Swapping side chains on a minibinder for a proteasome assembly chaperone

The target was the proteasome assembly chaperone 4-like protein of Lineus longissimus.

Target sequence: MTTCDSKNEHATCLINTHTFSDSLLDLEVNFQVIKMEGSFFLWIGKDPNFGNLAMALTTKFEKNPLGTHLHGDRNDDFSITLAQKLAKKTGKQVFVSSCLPDDRQLMPLVEKRVAEEMKVNPDKF

Starting minibinder: NSREQFLKLLEKFMREAPPDVEDFLEKIDDDDHDDDERRELIEEMLEHLEKTAQRFVDDPEFQEAFREFLKSQ

Here is the predicted structure of the unmutated complex.
């Protein structure tokens, strides 16, 4: 079944990308947001590699969003925790991919920086 | 171009996962399942989602396209 065979397909399947970076704990951390209908994909990393991937979404029966690990190190709590927090804040399905050093002091700074960007550019998420 | 190809691959991945999950969760709410039944259904759904993710993200072509996309930004 073909869902995209005309010019109107591009107008209805809008994908927005948004890139930003910041120096956090003397690391240059890059952020890539890819927004789609009802969802967004957030990659966070120092080098352009895929890394770990997690997903989260809200439900009607749980106060905390459901989160799940999709790829990479199953012991990675950073991607899944951030995905859950962002899903709760936005009400959207959120994918988080991260390729960062395992540094527990870094996670709160990344979360804060993402929250700041969402406040300034809410339409990018 | 490689940018458009990657975004189409990512959209396909994200579209195939989230709609199935959301529909499944709505069914759980409407079917009066007990807690053990609901937990089992959620686990099955998450296994399906992980398997779907593996098909896309473990593909070397997907990972190379993702790396190229990031480098072009």
């Amino acid at each position: 079944m073909t869902t995209c065979d005309s010019k109107n397909e591009h107008a209805t399947c809008l994908i927005n990308t948004h890139t930003f970076s910041d120096s956090l704990l003397d690391l240059e951390v890059n952020f890539q947001v890819i927004k789609m209908e009802g969802s967004f994909f957030l990659w966070i990393g120092k080098d352009p590699n895929f890394g770990n991937l997690a997903m989260a979404l809200t439900t009607k029966f749980e106060k905390n969003p459901l989160g799940t690990h999709l790829h990479g190190d199953r012991n990675d709590d950073f991607s899944i925790t951030l995905a859950q927090k962002l899903a709760k804040k936005t009400g959207k399905q959120v994918f988080v991919s991260s390729c960062l050093p395992d540094d527990r002091q870094l996670m709160p700074l990344v979360e804060k920086r993402v929250a700041e960007e969402m406040k300034v550019n809410p339409d990018k998420f | 171009n490689s940018r458009e190809q990657f975004l189409k691959l990512l959209e396909k991945f994200m579209r195939e996962a989230p709609p199935d999950v959301e529909d499944f969760l709505e069914k759980i709410d409407d079917d009066d399942h007990d807690d053990d039944e609901r937990r089992e259904l959620i686990e099955e759904m998450l296994e399906h989602l992980e398997k779907t993710a593996q098909r896309f993200v473990d593909d070397p072509e997907f990972q190379e396209a993702f790396r190229e996309f990031l480098k072009s930004q």

All structures and binding outcomes described here were computed, and none was measured.

The first mutant of the binder, E11A+E50R, left predicted affinity about the same, so the starting design remained the incumbent, the best so far and the parent of the next mutant. On helix 1, Ala11 lay against the target's Ile15 and Met36 just as glutamate had. On helix 2, Arg50 traded a salt bridge with target Arg74 for a hydrogen bond to Thr68, suggesting that the bridge was dispensable.

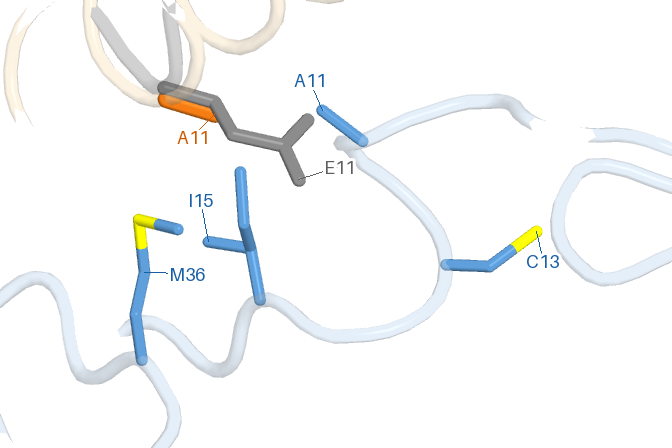
E11A beside target Ile15 and Met36, with the old side chain gray, the new one orange and target residues blue. These views use one predicted model apiece and draw its polar contacts as dashes; some don't hold up in repeat predictions, and the text doesn't count them.

K12E+F13M+I42V+E50R also had a neutral predicted effect and was set aside. Position 12 had no lasting contact either way, and Arg50 again bonded to target Thr68. Met13 preserved phenylalanine's contacts with target Leu53 and Phe95, while the shorter Val42 kept target Leu66 but lost Phe61.

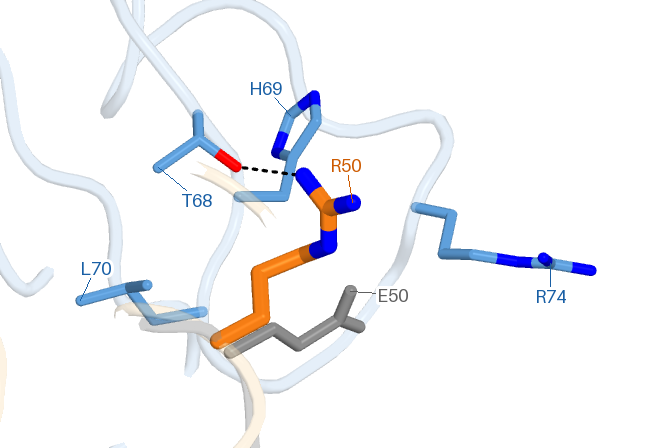
E50R near target Thr68, Leu70 and Arg74.

E11D+F13V was expected to reduce affinity. Asp11 still met target Ile15 and Met36, but Val13 fell short of the strand residues Leu53 and Phe95. Since methionine had been tolerated, position 13 probably needed hydrophobic reach more than an aromatic ring.

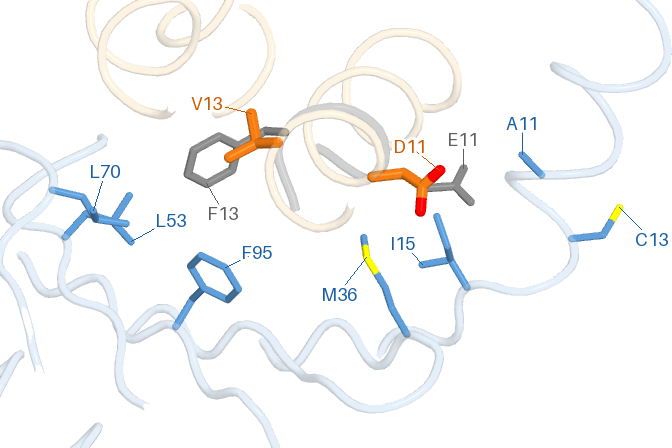
E11D+F13V with target Ile15, Met36, Leu53 and Phe95.

With F6Y+E50R, the modelled interface deteriorated. Phe6 on helix 1 had grazed target Ile34, whereas Tyr6 hydrogen-bonded to Gln32. Other contacts vanished, including the bond from binder Asp58 to target His71. E50R had appeared in neutral mutants, so suspicion fell on the added hydroxyl.

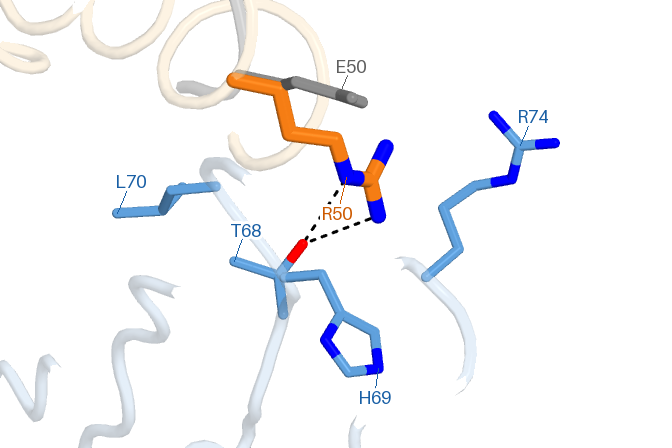
E50R alongside target Thr68, His69 and Arg74.

L7I+F13S+M45Q+F62A was far less likely to bind, by the model. No reliable complex emerged, leaving only the old contacts as clues. Leu7 had covered target Ile15, Thr17 and Ile34, Phe13 had covered target Leu53 and Phe95, and Phe62 on helix 3 had met target Phe50. Removing both rings plausibly stripped away too much hydrophobic surface.

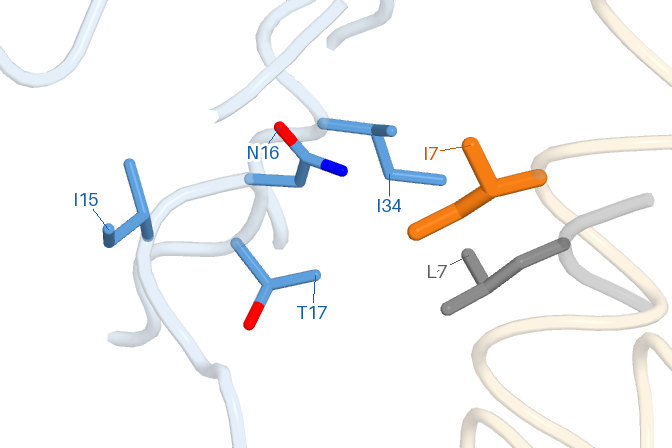
The site of L7I, by target Ile15, Thr17 and Ile34.

Predicted affinity was much lower for E4K+F66Y, which could not be placed on the target with confidence. Glu4 had only brushed target His10, but Phe66 on helix 3 had nestled among target Phe41, Trp43 and Phe50. A hydroxyl crowding that aromatic cluster seemed the likelier cause.

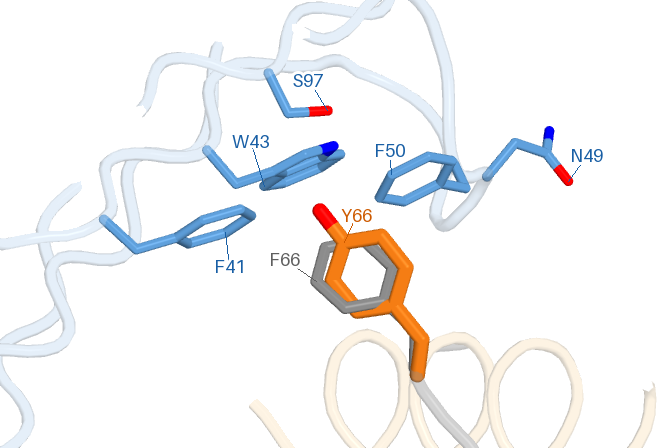
The site of F66Y, among target Phe41, Trp43 and Phe50.

The predicted effect of R3I+D29N+I42S+L70Y was strongly negative. Ile3 lacked arginine's hydrogen bond to target Thr17, and the small, polar Ser42 kept target Leu66 but not Phe61. Asn29 gained a hydrogen bond to the backbone of target Lys60, and Tyr70 gained one to target Asn30, yet these apparently could not offset the losses.

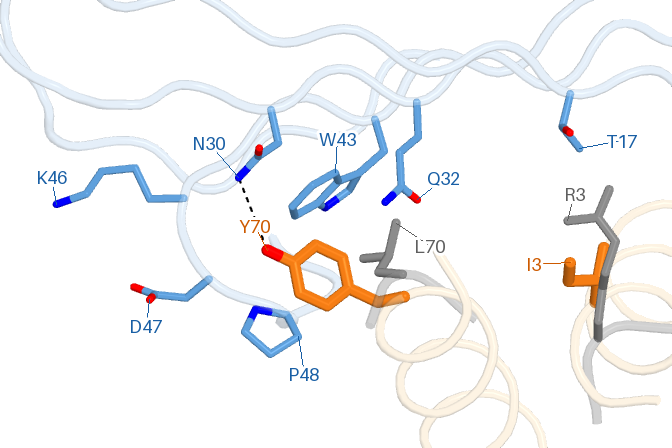
R3I+L70Y with target Thr17, Asn30, Trp43 and Pro48.

L46Y+E50Y was expected to enhance affinity and became the incumbent. On helix 2, Leu46 had touched only target Thr68. Tyr46 stretched across target Leu66, Gly67 and Thr68 and hydrogen-bonded to the Gly67 backbone, while Tyr50 gave up the salt bridge to rest on target Leu70. Broad rings seemed to suit this strand, where glycine leaves the backbone accessible, though neither swap was tested alone.

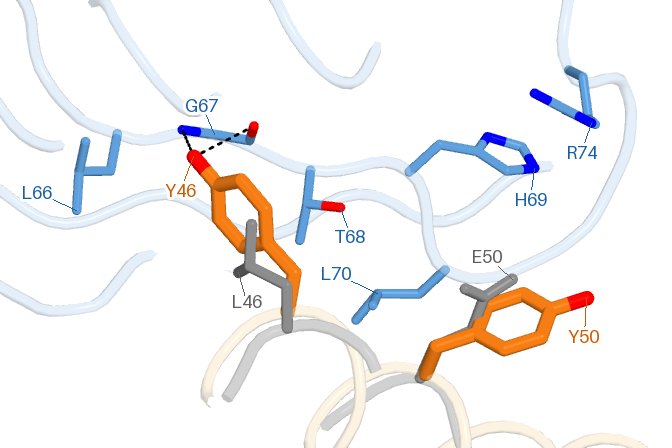
L46Y+E50Y along target Leu66, Gly67, Thr68 and Leu70.

The modelled interface deteriorated sharply with L10Q+I28L, and no dependable binding mode was found. Leu10 on helix 1 had sat against target Ile34, Met36 and Phe41, and Ile28 against target Phe61. Burying a polar amide in the hydrophobic patch probably cost more than the conservative swap at position 28.

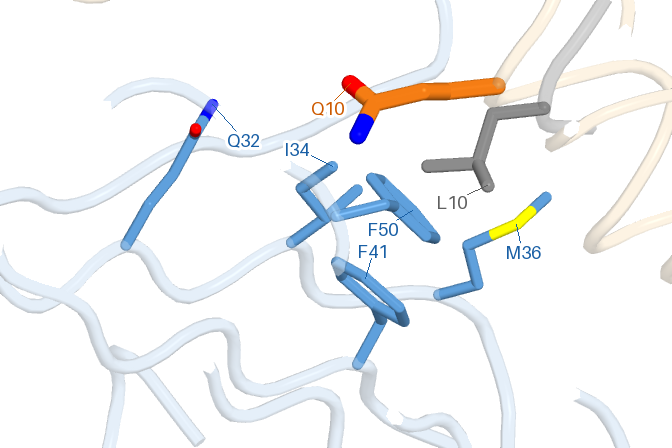
The site of L10Q, facing target Ile34, Met36 and Phe41.

R3I+L7A+I42F+Q63N was expected to reduce affinity greatly, and its placement was too uncertain to read new contacts. The swaps removed the arginine that had bonded to target Thr17 and the leucine that had covered Ile15 and Ile34, and added bulk beside the target's Phe61 and Leu66. Any of these could have mattered, whereas Gln63 had been marginal to the interface.

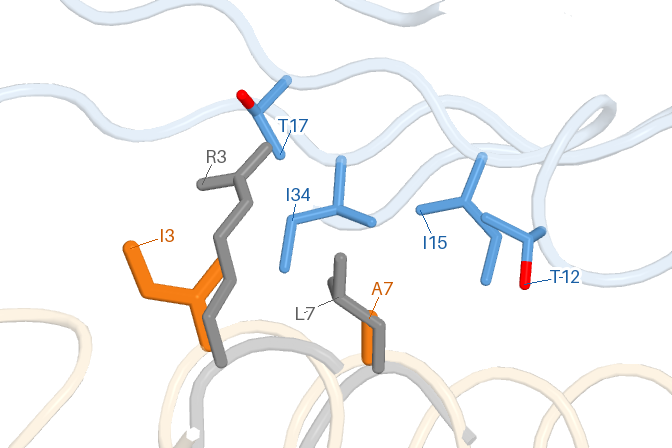
The sites of R3I+L7A, near target Ile15, Thr17 and Ile34.

For P18A+E68A, predicted affinity was higher, and both swaps were carried forward. The contacts did not explain why. Pro18 had leaned on target Gln93 and Phe95, Ala18 merely skimmed Gln93, and position 68 stayed clear of the target. Alanine favors helices, so the swaps may have steadied helices 1 and 3.

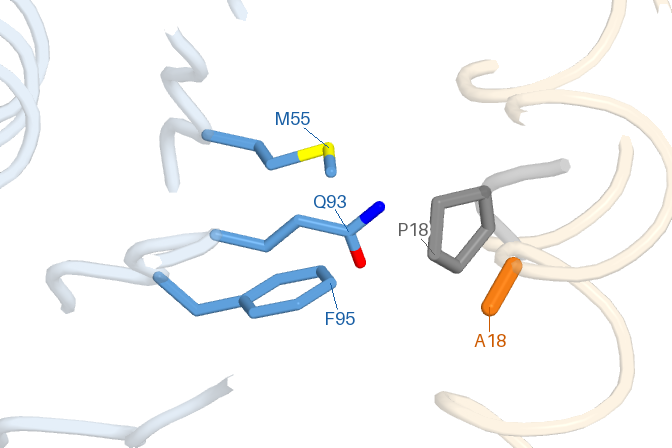
P18A next to target Gln93 and Phe95.

Against this new incumbent, Y46L+F69Y had a negative predicted effect. Restoring Leu46 forfeited the contacts with target Leu66 and Gly67, including the backbone hydrogen bond. On helix 3, Tyr69 bonded to target Gln32 but lost Thr17. The result fitted a useful role for Tyr46, although the second swap may have contributed.

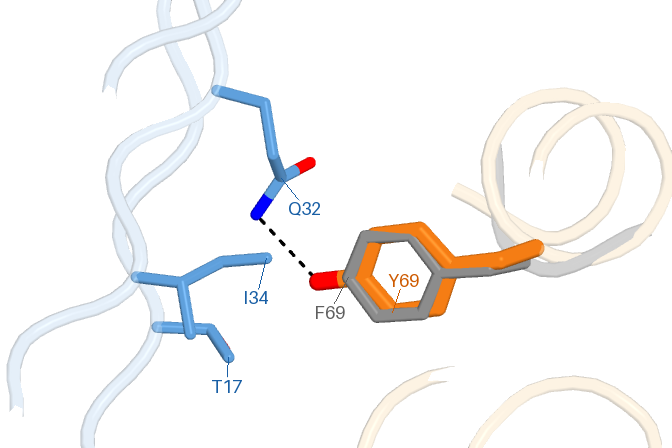
F69Y with target Thr17, Gln32 and Ile34.

By the model, A18G+L25F+Y46W+F66Y was much less likely to bind, and it yielded no trustworthy complex. Gly18 may have loosened helix 1, and Phe25 enlarged a side chain that had met target Leu57. Trp46 lacked the hydroxyl suited to bonding with target Gly67, while Tyr66 again added one at the site by target Trp43 and Phe50.

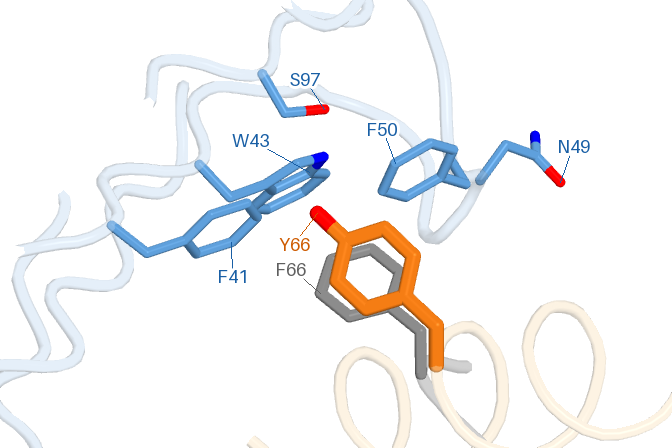
The site of F66Y, by target Trp43, Asn49 and Phe50.

F6M+L7K+E11I+L70E left predicted affinity roughly unchanged and was not kept. The binder shifted, and Ile11 took over the patch of target Ile15, Thr17 and Ile34 that Leu7 had held. Lys7 now lay on target Thr17 and Gln32, Met6 reached target Pro48, and Glu70 lost leucine's hold on the target. One hydrophobic residue standing in for another may explain the tolerance.

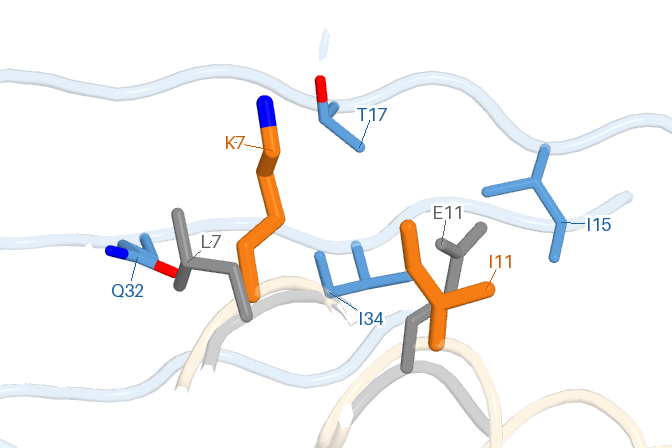
L7K+E11I near target Ile15, Thr17, Gln32 and Ile34, with the old binder overlaid on the new pose.

Predicted affinity fell steeply with I28E+Y46F+L49R+Q73I. Glu28 lost isoleucine's contact with target Phe61, and Phe46, despite wide hydrophobic packing, could not bond to target Gly67. Arg49 bonded to target Gln93 but brought a charge next to Met55, while the terminal Ile73 settled on target Thr19 and Gln32. Charges at formerly hydrophobic contacts were a plausible cause, as was the missing backbone bond.

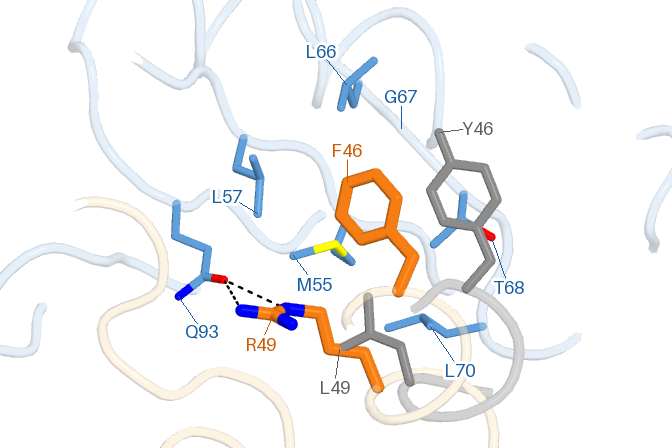
Y46F+L49R with target Met55, Leu57, Gly67 and Gln93.

The modelled interface improved with E11A+I28M+D29E+L70I, which became the incumbent. Met28 kept the contact with Phe61 in a target loop, and Glu29 joined it there, whereas Asp29 had touched target Lys60. Binder Arg38 left Phe61 and formed a salt bridge with target Glu62. Ala11 retained target Met36, and Ile70 matched leucine's contacts with target Gln32, Trp43 and Pro48. Repacking around the loop may have helped, but no single swap could be credited.

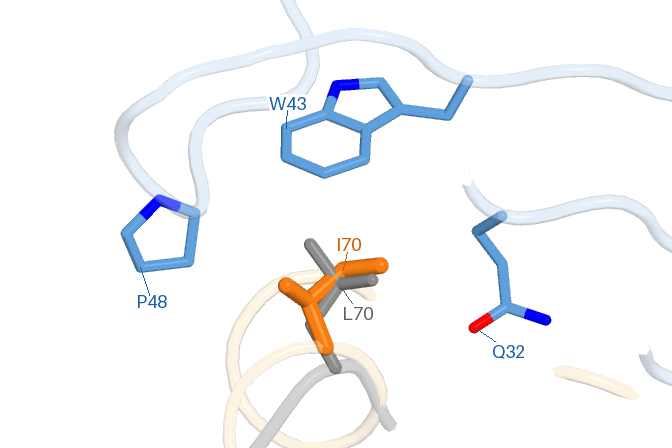
L70I against target Gln32, Trp43 and Pro48.

L25Y+L49A+Q63E+F66Y had a large negative predicted effect. Tyr25 hydrogen-bonded to the backbone of target Thr58, and Tyr66 to target Trp43 and the Asn49 backbone. However, Ala49 offered target Met55 a smaller side chain, Glu63 made no stable contact, and the binder's links to target Glu62 and His71 disappeared. Every mutant carrying F66Y had fared badly, which implicated that swap without isolating it.

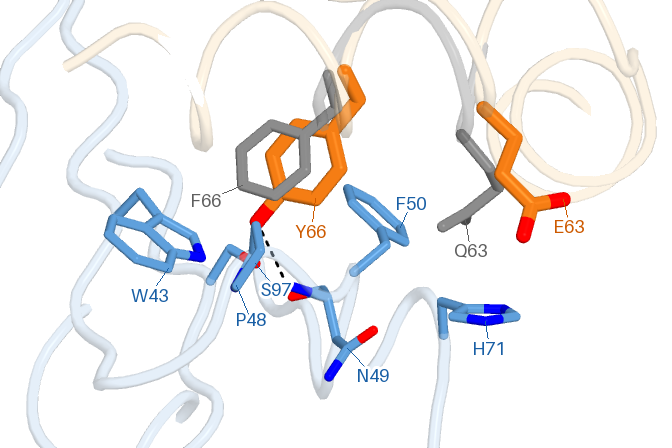
Q63E+F66Y near target Trp43, Asn49, Phe50 and His71.

The best design overall carried E11A+P18A+I28M+D29E+L46Y+E50Y+E68A+L70I. Its predicted affinity was far higher than that of the start, and its interface was modelled with confidence.

Final sequence: NSREQFLKLLAKFMREAAPDVEDFLEKMEDDDHDDDERRELIEEMYEHLYKTAQRFVDDPEFQEAFRAFIKSQ

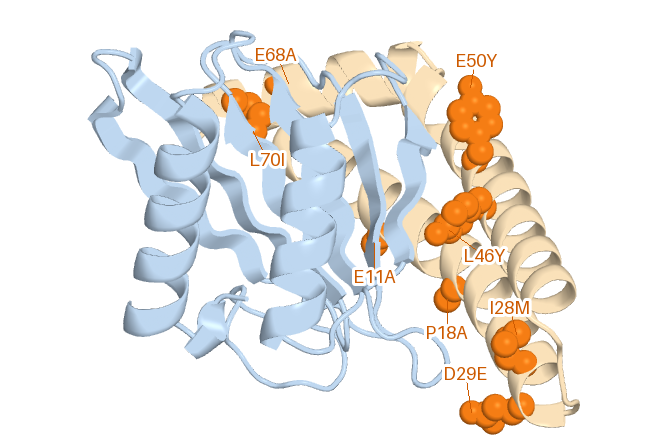
The final complex, with the target pale blue, the binder pale orange and the side chains that differ from the start as orange spheres.

The predictions favored a binder that covered the target's hydrophobic strands with nonpolar side chains of sufficient reach. On helix 1, that meant Leu10 against target Ile34 and Phe41, a long residue such as phenylalanine or methionine at 13 against target Leu53 and Phe95, and an aliphatic residue at 7, or at 11 in a shifted pose, over target Ile15. Binder Met14, never varied, lay on target Met36 and Phe95, and a hydrophobic residue at 28 suited target Phe61.

On helix 2, the model preferred Tyr46 bonded to the backbone of target Gly67, paired with Tyr50 on target Leu70. It also favored isoleucine or valine at 42 by target Leu66, and leucine at 49 by target Met55. On helix 3, it favored keeping Phe62, Phe66 and Phe69 against the target's Phe50, Trp43 and Ile34, with isoleucine or leucine at 70. Alanines at 18 and 68 were welcome together despite offering little contact.

The swaps to avoid, as inferred from mutants with several changes each, were polar or charged residues at 10, 28, 42 and 49, short ones at 13, and tyrosine for phenylalanine at 6, 69 and especially 66. New hydrogen bonds were by themselves a poor guide to higher predicted affinity.